# A minibinder against a bacterial thioesterase domain

## The starting interface

The target is a bacterial thioesterase domain-containing protein, and the binder is a helical minibinder of 67 residues.

Target sequence: MSDLTQEMTLNVISIFDNYQIELAEKGHLILSTEVTETALNYYGNAHGGYLFTLCDQVGGLVARTTGVESVTLQANANYLKAGHKGDKLMVEGRLVHGGRTTQVVDVTIHNQTGALLTKTSLTMFVTGRRHNG

Starting design: DLLRRLRELGRGMSDGSEESEAIAAEATERSKRIAEELGIKDSDEIIRTFFRTFALVRREFEEAAAQ

This is the structural model for those sequences.
């Protein structure tokens, strides 16, 4: 009997080993990063999970710019164009609904030519507040 | 050519609407001035400058429309 546990492997995905915050203000965040070897899927493109995690983290950070703590309740992601090793990604989150218990954040990823790679809508569930506003 | 690269970025960011094209055109011009004044020659920094500028210009258009 083969040892199936030793045959089951995942690609290692390095997330946020490089990034820069380009803009941060209430309800709005822009992050830049470069796609490196460790973010690639088996086919050599940026892994969908890597792109989604960028969106999810930016969504949570956008919520934090409004003074709340949150968890992601729901997300819908569309992968519109492949990302490649060496691509310079601009990840932009914009608050589109700021309710008391829920917030909706739209996150886009563009590459170095301005092309849209990923568009995600996230619903954040507010779990706490940290400021008097 | 700096202007050509910035125009390419603007075309990628535009959705084809007149407003989107106006935002891209203004962001292109403003980004060019910033890059020239600060001596920015690094390709990655030019891209980052453009995206920051585009976001600011877009917000200006949105704020004007809300008034």

Helix 3 of the binder lies across the target's strands. Near its middle, Phe51 packs against target Met90 and His110, and Ile47 against target Gln112. Salt bridges run along the helix: Asp44 pairs with target Lys88, Arg48 and Arg52 with target Glu22, Arg58 with target Glu92, Arg59 with target Glu25, and Glu62 with target Arg94. From helix 1, Leu9 rests on target Thr113, in a loop, and Met13 on target His110.

Every structure and binding outcome here is a computed prediction, not a measurement. Each variant carries mutations in the binder and is compared with the working design, the best so far.

## Leu9 and the charged side chains of helix 3

Should p.Leu9Ile/p.Arg52Tyr be adopted, the target is predicted to be held much more weakly. The variant has no reliable placement on the target. Tyrosine cannot reproduce Arg52's salt bridge to target Glu22, and isoleucine changes the shape resting on target Thr113, so either could be responsible.

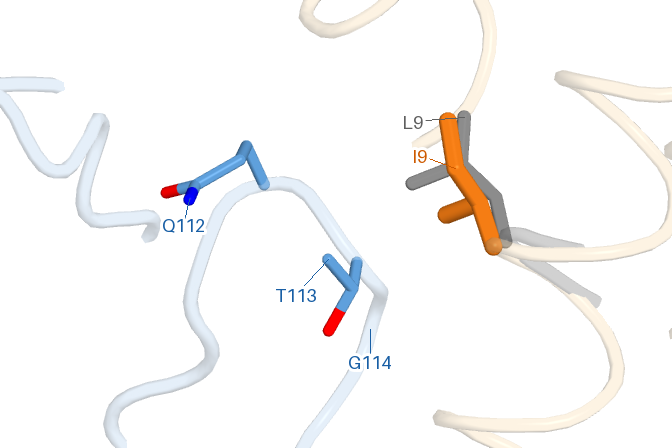
p.Leu9Ile near target Gln112, Thr113 and Gly114, with the old side chain in gray, the new one in orange and target residues in blue. Only one of the repeated predictions is pictured each time, with dashes for its possible hydrogen bonds; the discussion ignores those that don't recur across predictions.

For the binder carrying p.Leu9Asn/p.Glu62Trp, the modelled association is strongly disfavored relative to the working design. Asparagine puts a polar amide where leucine packs on target Thr113, while tryptophan removes the charge that pairs with target Arg94. No dependable complex emerges to show which matters more.

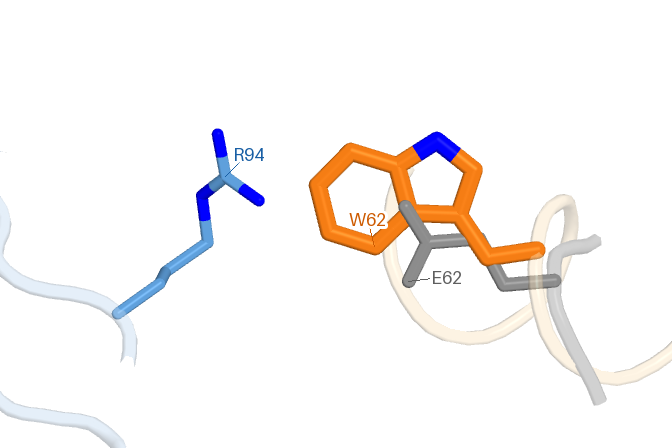
p.Glu62Trp beside target Arg94.

## The central patch and its surroundings

Against the working design, p.Ile47Leu/p.Leu56Phe is predicted to win on binding. Leu47 keeps isoleucine's contact with target Gln112 and also reaches target Met90. Phe56 packs against target Leu23, where Leu56 has no steady contact. Both add nonpolar packing while leaving the charged residues in place, which plausibly explains the gain, though their shares cannot be separated. This variant becomes the working design.

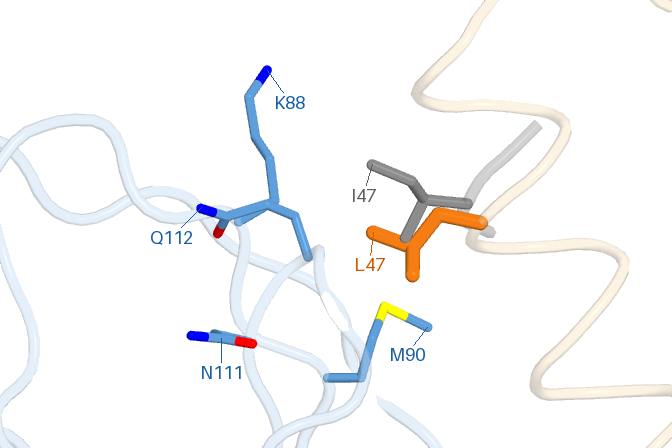
p.Ile47Leu among target Lys88, Met90, Asn111 and Gln112.

The predicted interaction of the p.Met13Ser/p.Asp44Asn variant loses much of the working design's strength, and its position on the target is uncertain. Serine is probably too short to cover target His110 and Gly114 as Met13 does. Asparagine keeps the size of Asp44 but lacks the charge for its salt bridge with target Lys88.

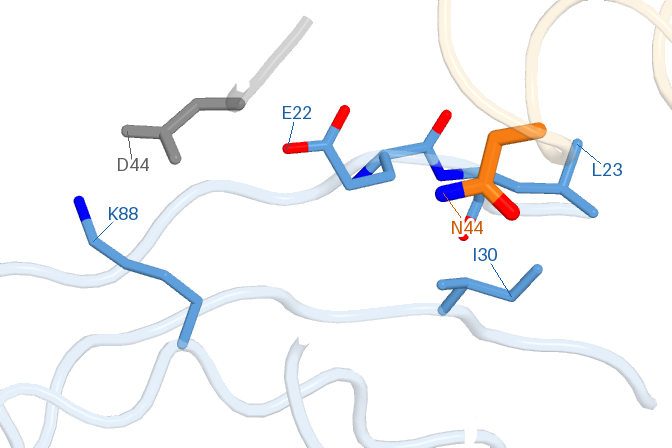
p.Asp44Asn near target Glu22 and Lys88, with the variant laid onto the earlier design's pose.

The p.Phe51Trp/p.Arg52Phe variant is set against the working design, and its computed binding is far inferior. No trustworthy arrangement is found. The larger tryptophan ring may not suit Phe51's place against target Met90 and His110, and phenylalanine at 52 offers target Glu22 no positive charge.

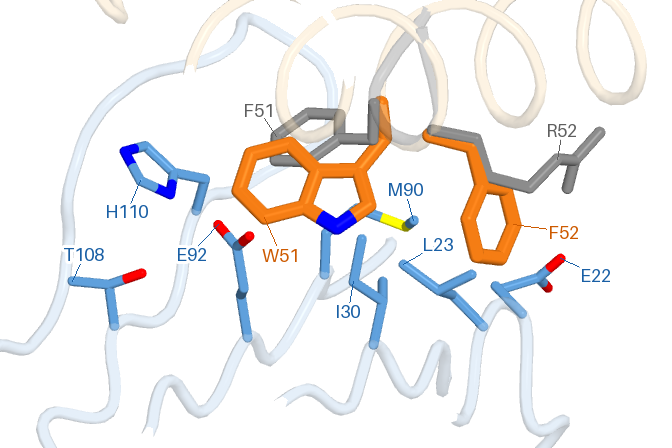
p.Phe51Trp/p.Arg52Phe near target Glu22, Met90 and His110, superposed on the earlier design's pose.

## The salt bridges along helix 3

Should p.Arg58Tyr/p.Glu62Trp be adopted, the expected hold on the target is far weaker, with no settled binding mode. Arg58 bridges to target Glu92 and packs along target Arg94, despite their like charges, while Glu62 pairs with that same arginine. Aromatic rings can stack against arginine, but here they apparently do not make up for the lost charge pairing.

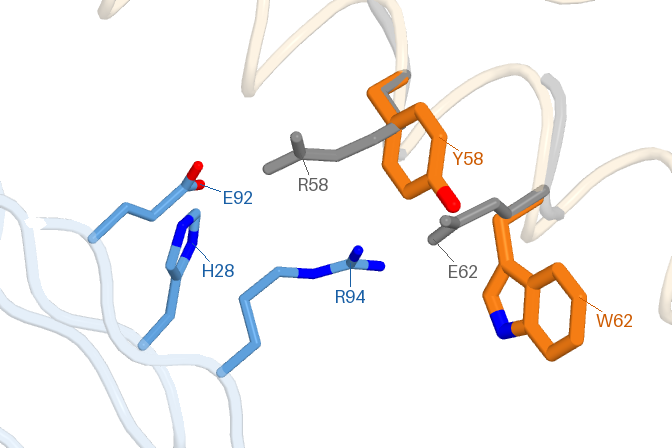
p.Arg58Tyr/p.Glu62Trp near target His28, Glu92 and Arg94, laid onto the earlier design's pose.

For the binder carrying p.Arg48Met/p.Glu62Asp, the predicted association is much less favorable than the working design's. Methionine could in principle pack on target Met90 as Arg48 does, but it cannot form a salt bridge with target Glu22. Aspartate keeps the charge of Glu62 with less reach toward target Arg94. The complex is too uncertain to test either idea.

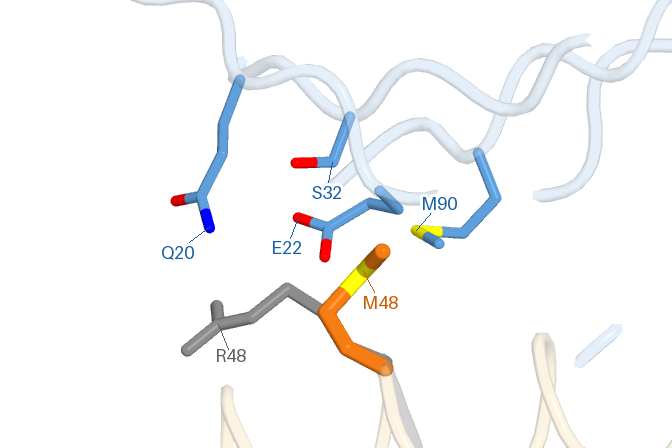
p.Arg48Met near target Gln20, Glu22, Ser32 and Met90, superposed on the earlier design's pose.

Against the working design, p.Asp44Glu/p.Arg58Ile likely loses on binding by a wide margin in the modelling, which cannot place the binder securely. Glutamate retains the charge facing target Lys88 but extends it by one carbon. Isoleucine is the more drastic change, since a short, branched hydrocarbon cannot replace Arg58's bridge to target Glu92.

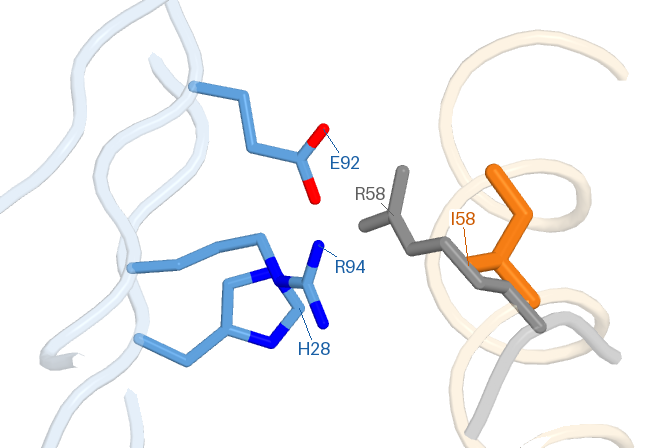
p.Arg58Ile near target His28, Glu92 and Arg94, laid onto the earlier design's pose.

## Phe51, nearby arginines and helix 1

The modelled interaction of the p.Leu9Thr/p.Phe51Asn variant loses a great deal of strength against the working design, and no clear docking remains. Both mutations exchange a hydrophobic side chain for a smaller, polar one. That probably leaves less packing against target Thr113 at one site and against target Met90 and His110 at the other.

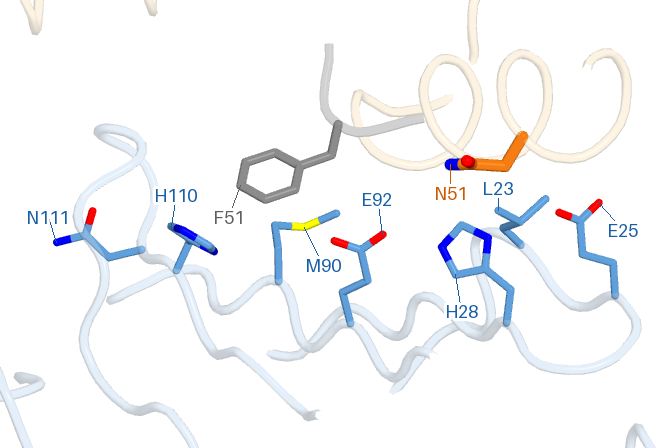
p.Phe51Asn near target Met90, Glu92 and His110, superposed on the earlier design's pose.

The p.Phe51Tyr/p.Arg58Lys variant is compared with the working design, and its predicted binding is greatly inferior. Both mutations are conservative, yet the binder finds no convincing seat. Tyrosine's hydroxyl may be awkward to bury near target Met90, or lysine may not match the way arginine's flat guanidinium group meets target Glu92 and Arg94. The contacts do not settle the cause.

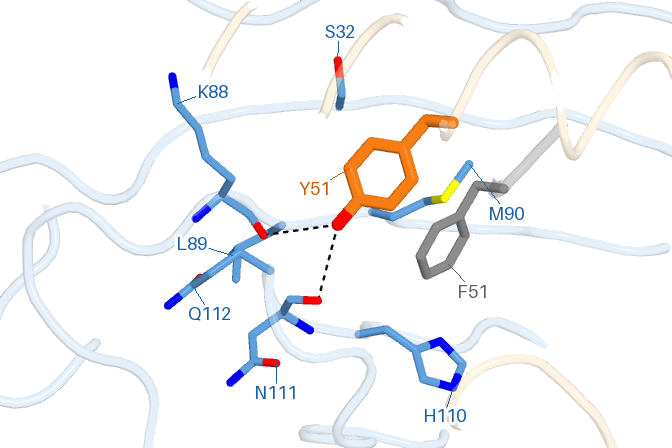
p.Phe51Tyr near target Lys88, Met90, His110 and Gln112.

Should p.Glu8Met/p.Phe51Gln be adopted, the target is expected to be held far more loosely, in no well-defined orientation. Glu8 only grazes target Thr113, so it has little direct contact to lose. Replacing the ring that packs on target Met90 and His110 with a flexible amide seems the likelier cause, although the two are not tested apart.

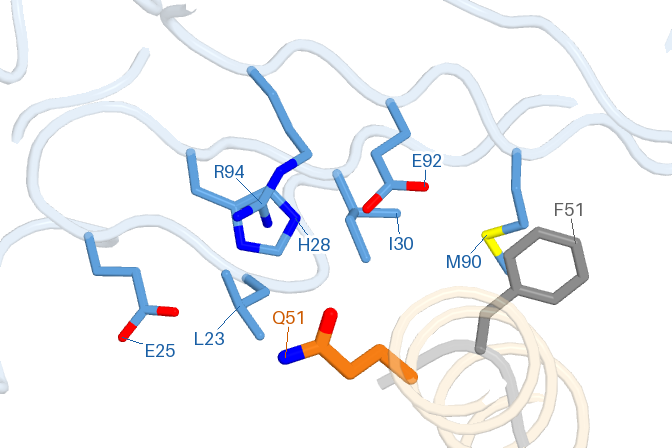
p.Phe51Gln near target Ile30, Met90, Glu92 and Arg94.

For the binder carrying p.Arg5Gln/p.Arg48Glu, the computed association is heavily disfavored relative to the working design, and the docking is unresolved. Arg5 hydrogen-bonds to the backbone of target Gln112, which the shorter glutamine may not reach. Glutamate at 48 reverses the charge facing target Glu22, presumably turning attraction into repulsion.

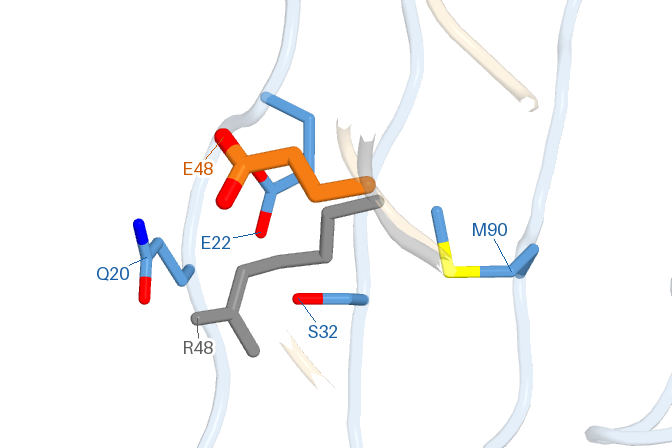
p.Arg48Glu near target Gln20, Glu22, Ser32 and Met90, laid onto the earlier design's pose.

Against the working design, p.Arg5Gln/p.Phe51Leu is predicted to lose badly on binding, with no credible complex. Leucine keeps position 51 hydrophobic but lacks the broad, flat face that phenylalanine presents to target Met90 and His110. Hydrophobicity alone may be insufficient there, though the possible loss of Arg5's hydrogen bond to target Gln112 clouds that reading.

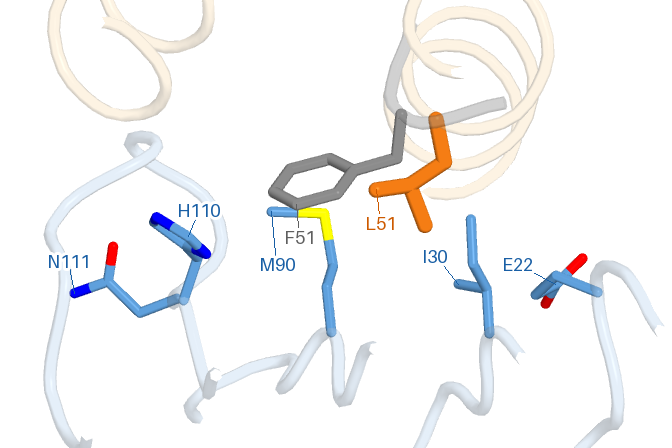
p.Phe51Leu near target Glu22, Ile30, Met90 and His110.

## Around target Glu22

The interaction predicted for the p.Glu8Ser/p.Arg52Leu variant is far weaker than the working design's, and its geometry is undetermined. Serine replaces a residue that just brushes target Thr113. Leucine, like tyrosine and phenylalanine before it, removes the charge through which position 52 pairs with target Glu22, a shared feature that may explain these results.

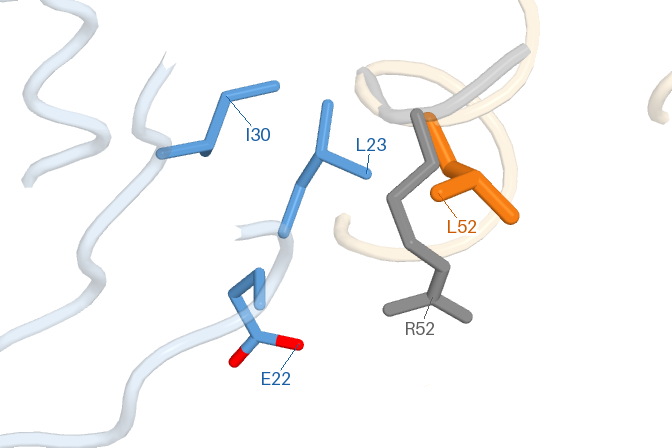
p.Arg52Leu near target Glu22, Leu23 and Ile30, superposed on the earlier design's pose.

The p.Arg48Lys/p.Arg52Lys variant is set against the working design, and its predicted binding is superior. Both lysines keep the packing and salt bridges that the arginines make with target Glu22. Lys48 still lies against target Met90 and adds a hydrogen bond to target Gln20, while the unchanged Phe51 gains contact with target Glu92. The slimmer side chains may let the helix settle more closely while preserving its charge. Both mutations are carried forward in the new working design.

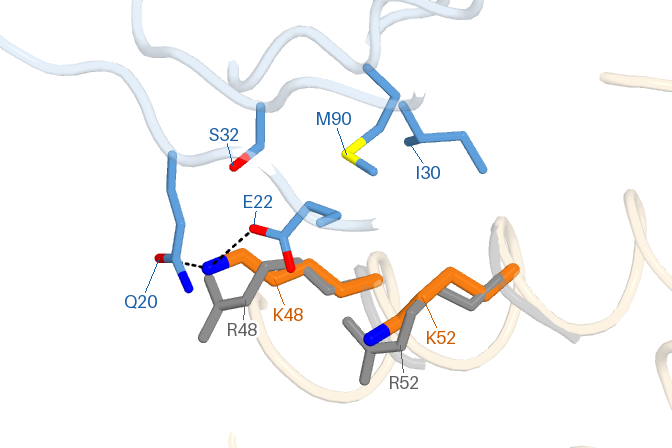
p.Arg48Lys/p.Arg52Lys among target Gln20, Glu22, Ile30, Ser32 and Met90.

## Helix 1, Phe51 and Arg58

Should p.Leu9Trp/p.Gly12Arg be adopted, the modelled grip on the target becomes much weaker, and the binder has no definite position. Leu9 packs on target Thr113, and Gly12 skims the target loop from Thr113 to Leu116. Two much larger side chains may crowd this close approach, especially where glycine has no side chain at all.

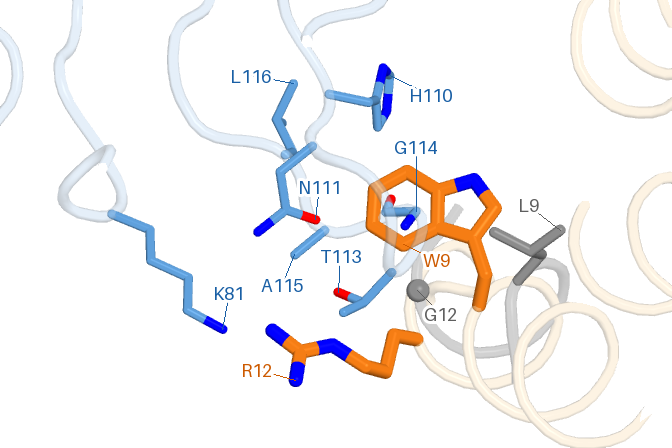
p.Leu9Trp/p.Gly12Arg near target His110 and the Thr113 to Leu116 loop, laid onto the earlier design's pose.

For the binder carrying p.Glu8Arg/p.Arg58His, the expected association is far less favorable than the working design's, and no firm placement is obtained. Histidine is shorter than arginine and mostly neutral, so it is a poor candidate for the salt bridge to target Glu92. The charge reversal at position 8, on the fringe near target Thr113, may also contribute.

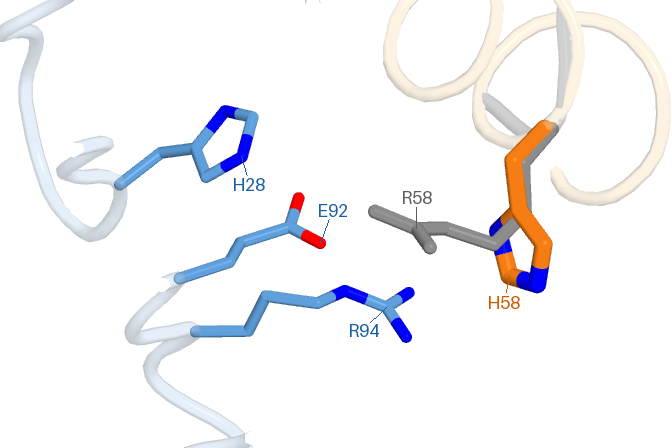
p.Arg58His near target His28, Glu92 and Arg94, superposed on the earlier design's pose.

Against the working design, p.Met13Gln/p.Phe51Lys likely loses heavily on predicted binding. The binder adopts a different pose, in which neither new residue keeps a steady contact with the target. Met13's packing on target His110 and Gly114 is gone, along with its backbone hydrogen bond to Gly114. So is Phe51's packing on target Ile30, Met90, Glu92 and His110. The shift suggests that these hydrophobic residues together help fix the binder's orientation.

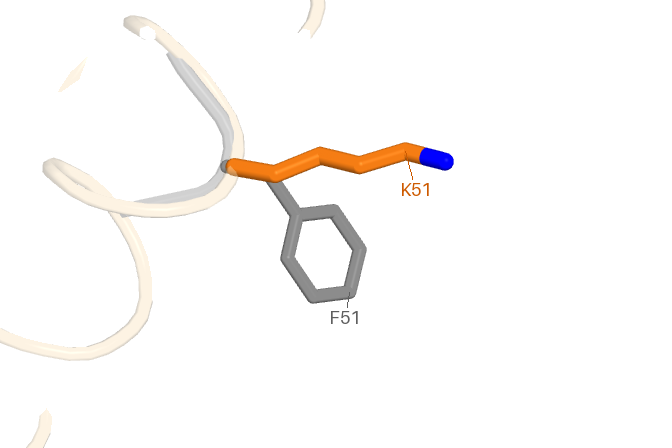
p.Phe51Lys with the old binder laid onto the new pose, where no target residue is close enough to be drawn.

The computed interaction of the p.Met13Ile/p.Arg58Gln variant falls far below the working design's in strength, and the complex is poorly defined. Isoleucine is hydrophobic, but its branched shape may not follow methionine's path over target His110 and Gly114. Glutamine can hydrogen-bond but has no charge to pair with target Glu92.

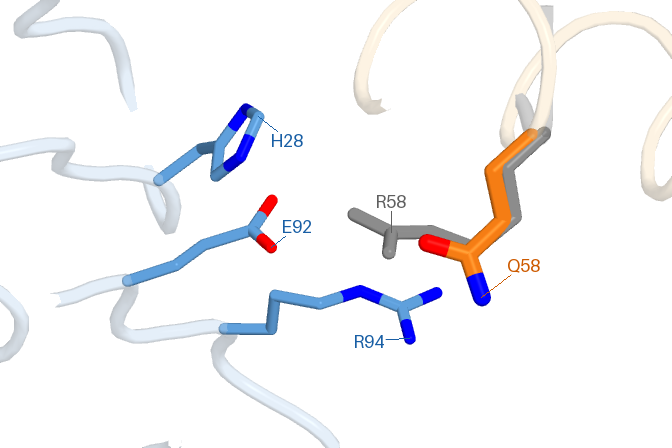
p.Arg58Gln near target His28, Glu92 and Arg94, laid onto the earlier design's pose.

## The whole complex

The best design overall carries p.Ile47Leu/p.Arg48Lys/p.Arg52Lys/p.Leu56Phe. It is predicted to bind far better than the starting design, and its interface is modelled with confidence.

Final design: DLLRRLRELGRGMSDGSEESEAIAAEATERSKRIAEELGIKDSDEILKTFFKTFAFVRREFEEAAAQ

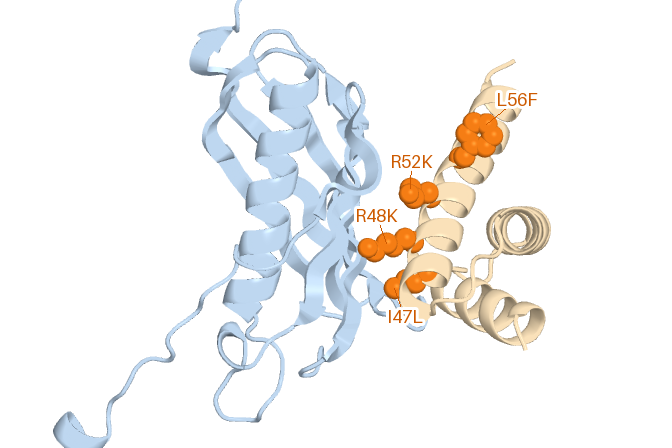
The final complex, with the target in pale blue, the binder in pale orange and the side chains that differ from the start as orange spheres.

## What the target wants from a binder

The predictions favor a hydrophobic center flanked by matched charges. Every variant changes two residues, so the preference at any single position is an inference.

At the center, they favor phenylalanine at binder position 51, against target Ile30, Met90, Glu92 and His110. Every variant that replaces it fares far worse, whether the substitute is aromatic, aliphatic, polar or charged. Leu47 extends this packing over target Met90 and Gln112. Phe56 arrives with it, but its contact with target Leu23 is not among those of the final complex, so its role is less certain.

Target Glu22 appears to want positive charges at binder positions 48 and 52, with a pair of lysines favored over a pair of arginines. That preference may not transfer to position 58, where arginine bridges to target Glu92 and every variant replacing it, even with lysine, is predicted to bind far worse. The favored design also keeps Asp44 opposite target Lys88 and Glu62 opposite target Arg94. Arg59 meets target Glu25 and His28, but is never varied.

Along the target's loop, the predictions favor helix 1 as it stands: Arg5 at the backbone of target Gln112, Leu9 on target Thr113, Met13 on target His110 and Gly114, and glycine at position 12. They argue against adding bulk beside that loop, making the packing residues polar, or neutralizing or reversing a charge that forms a salt bridge.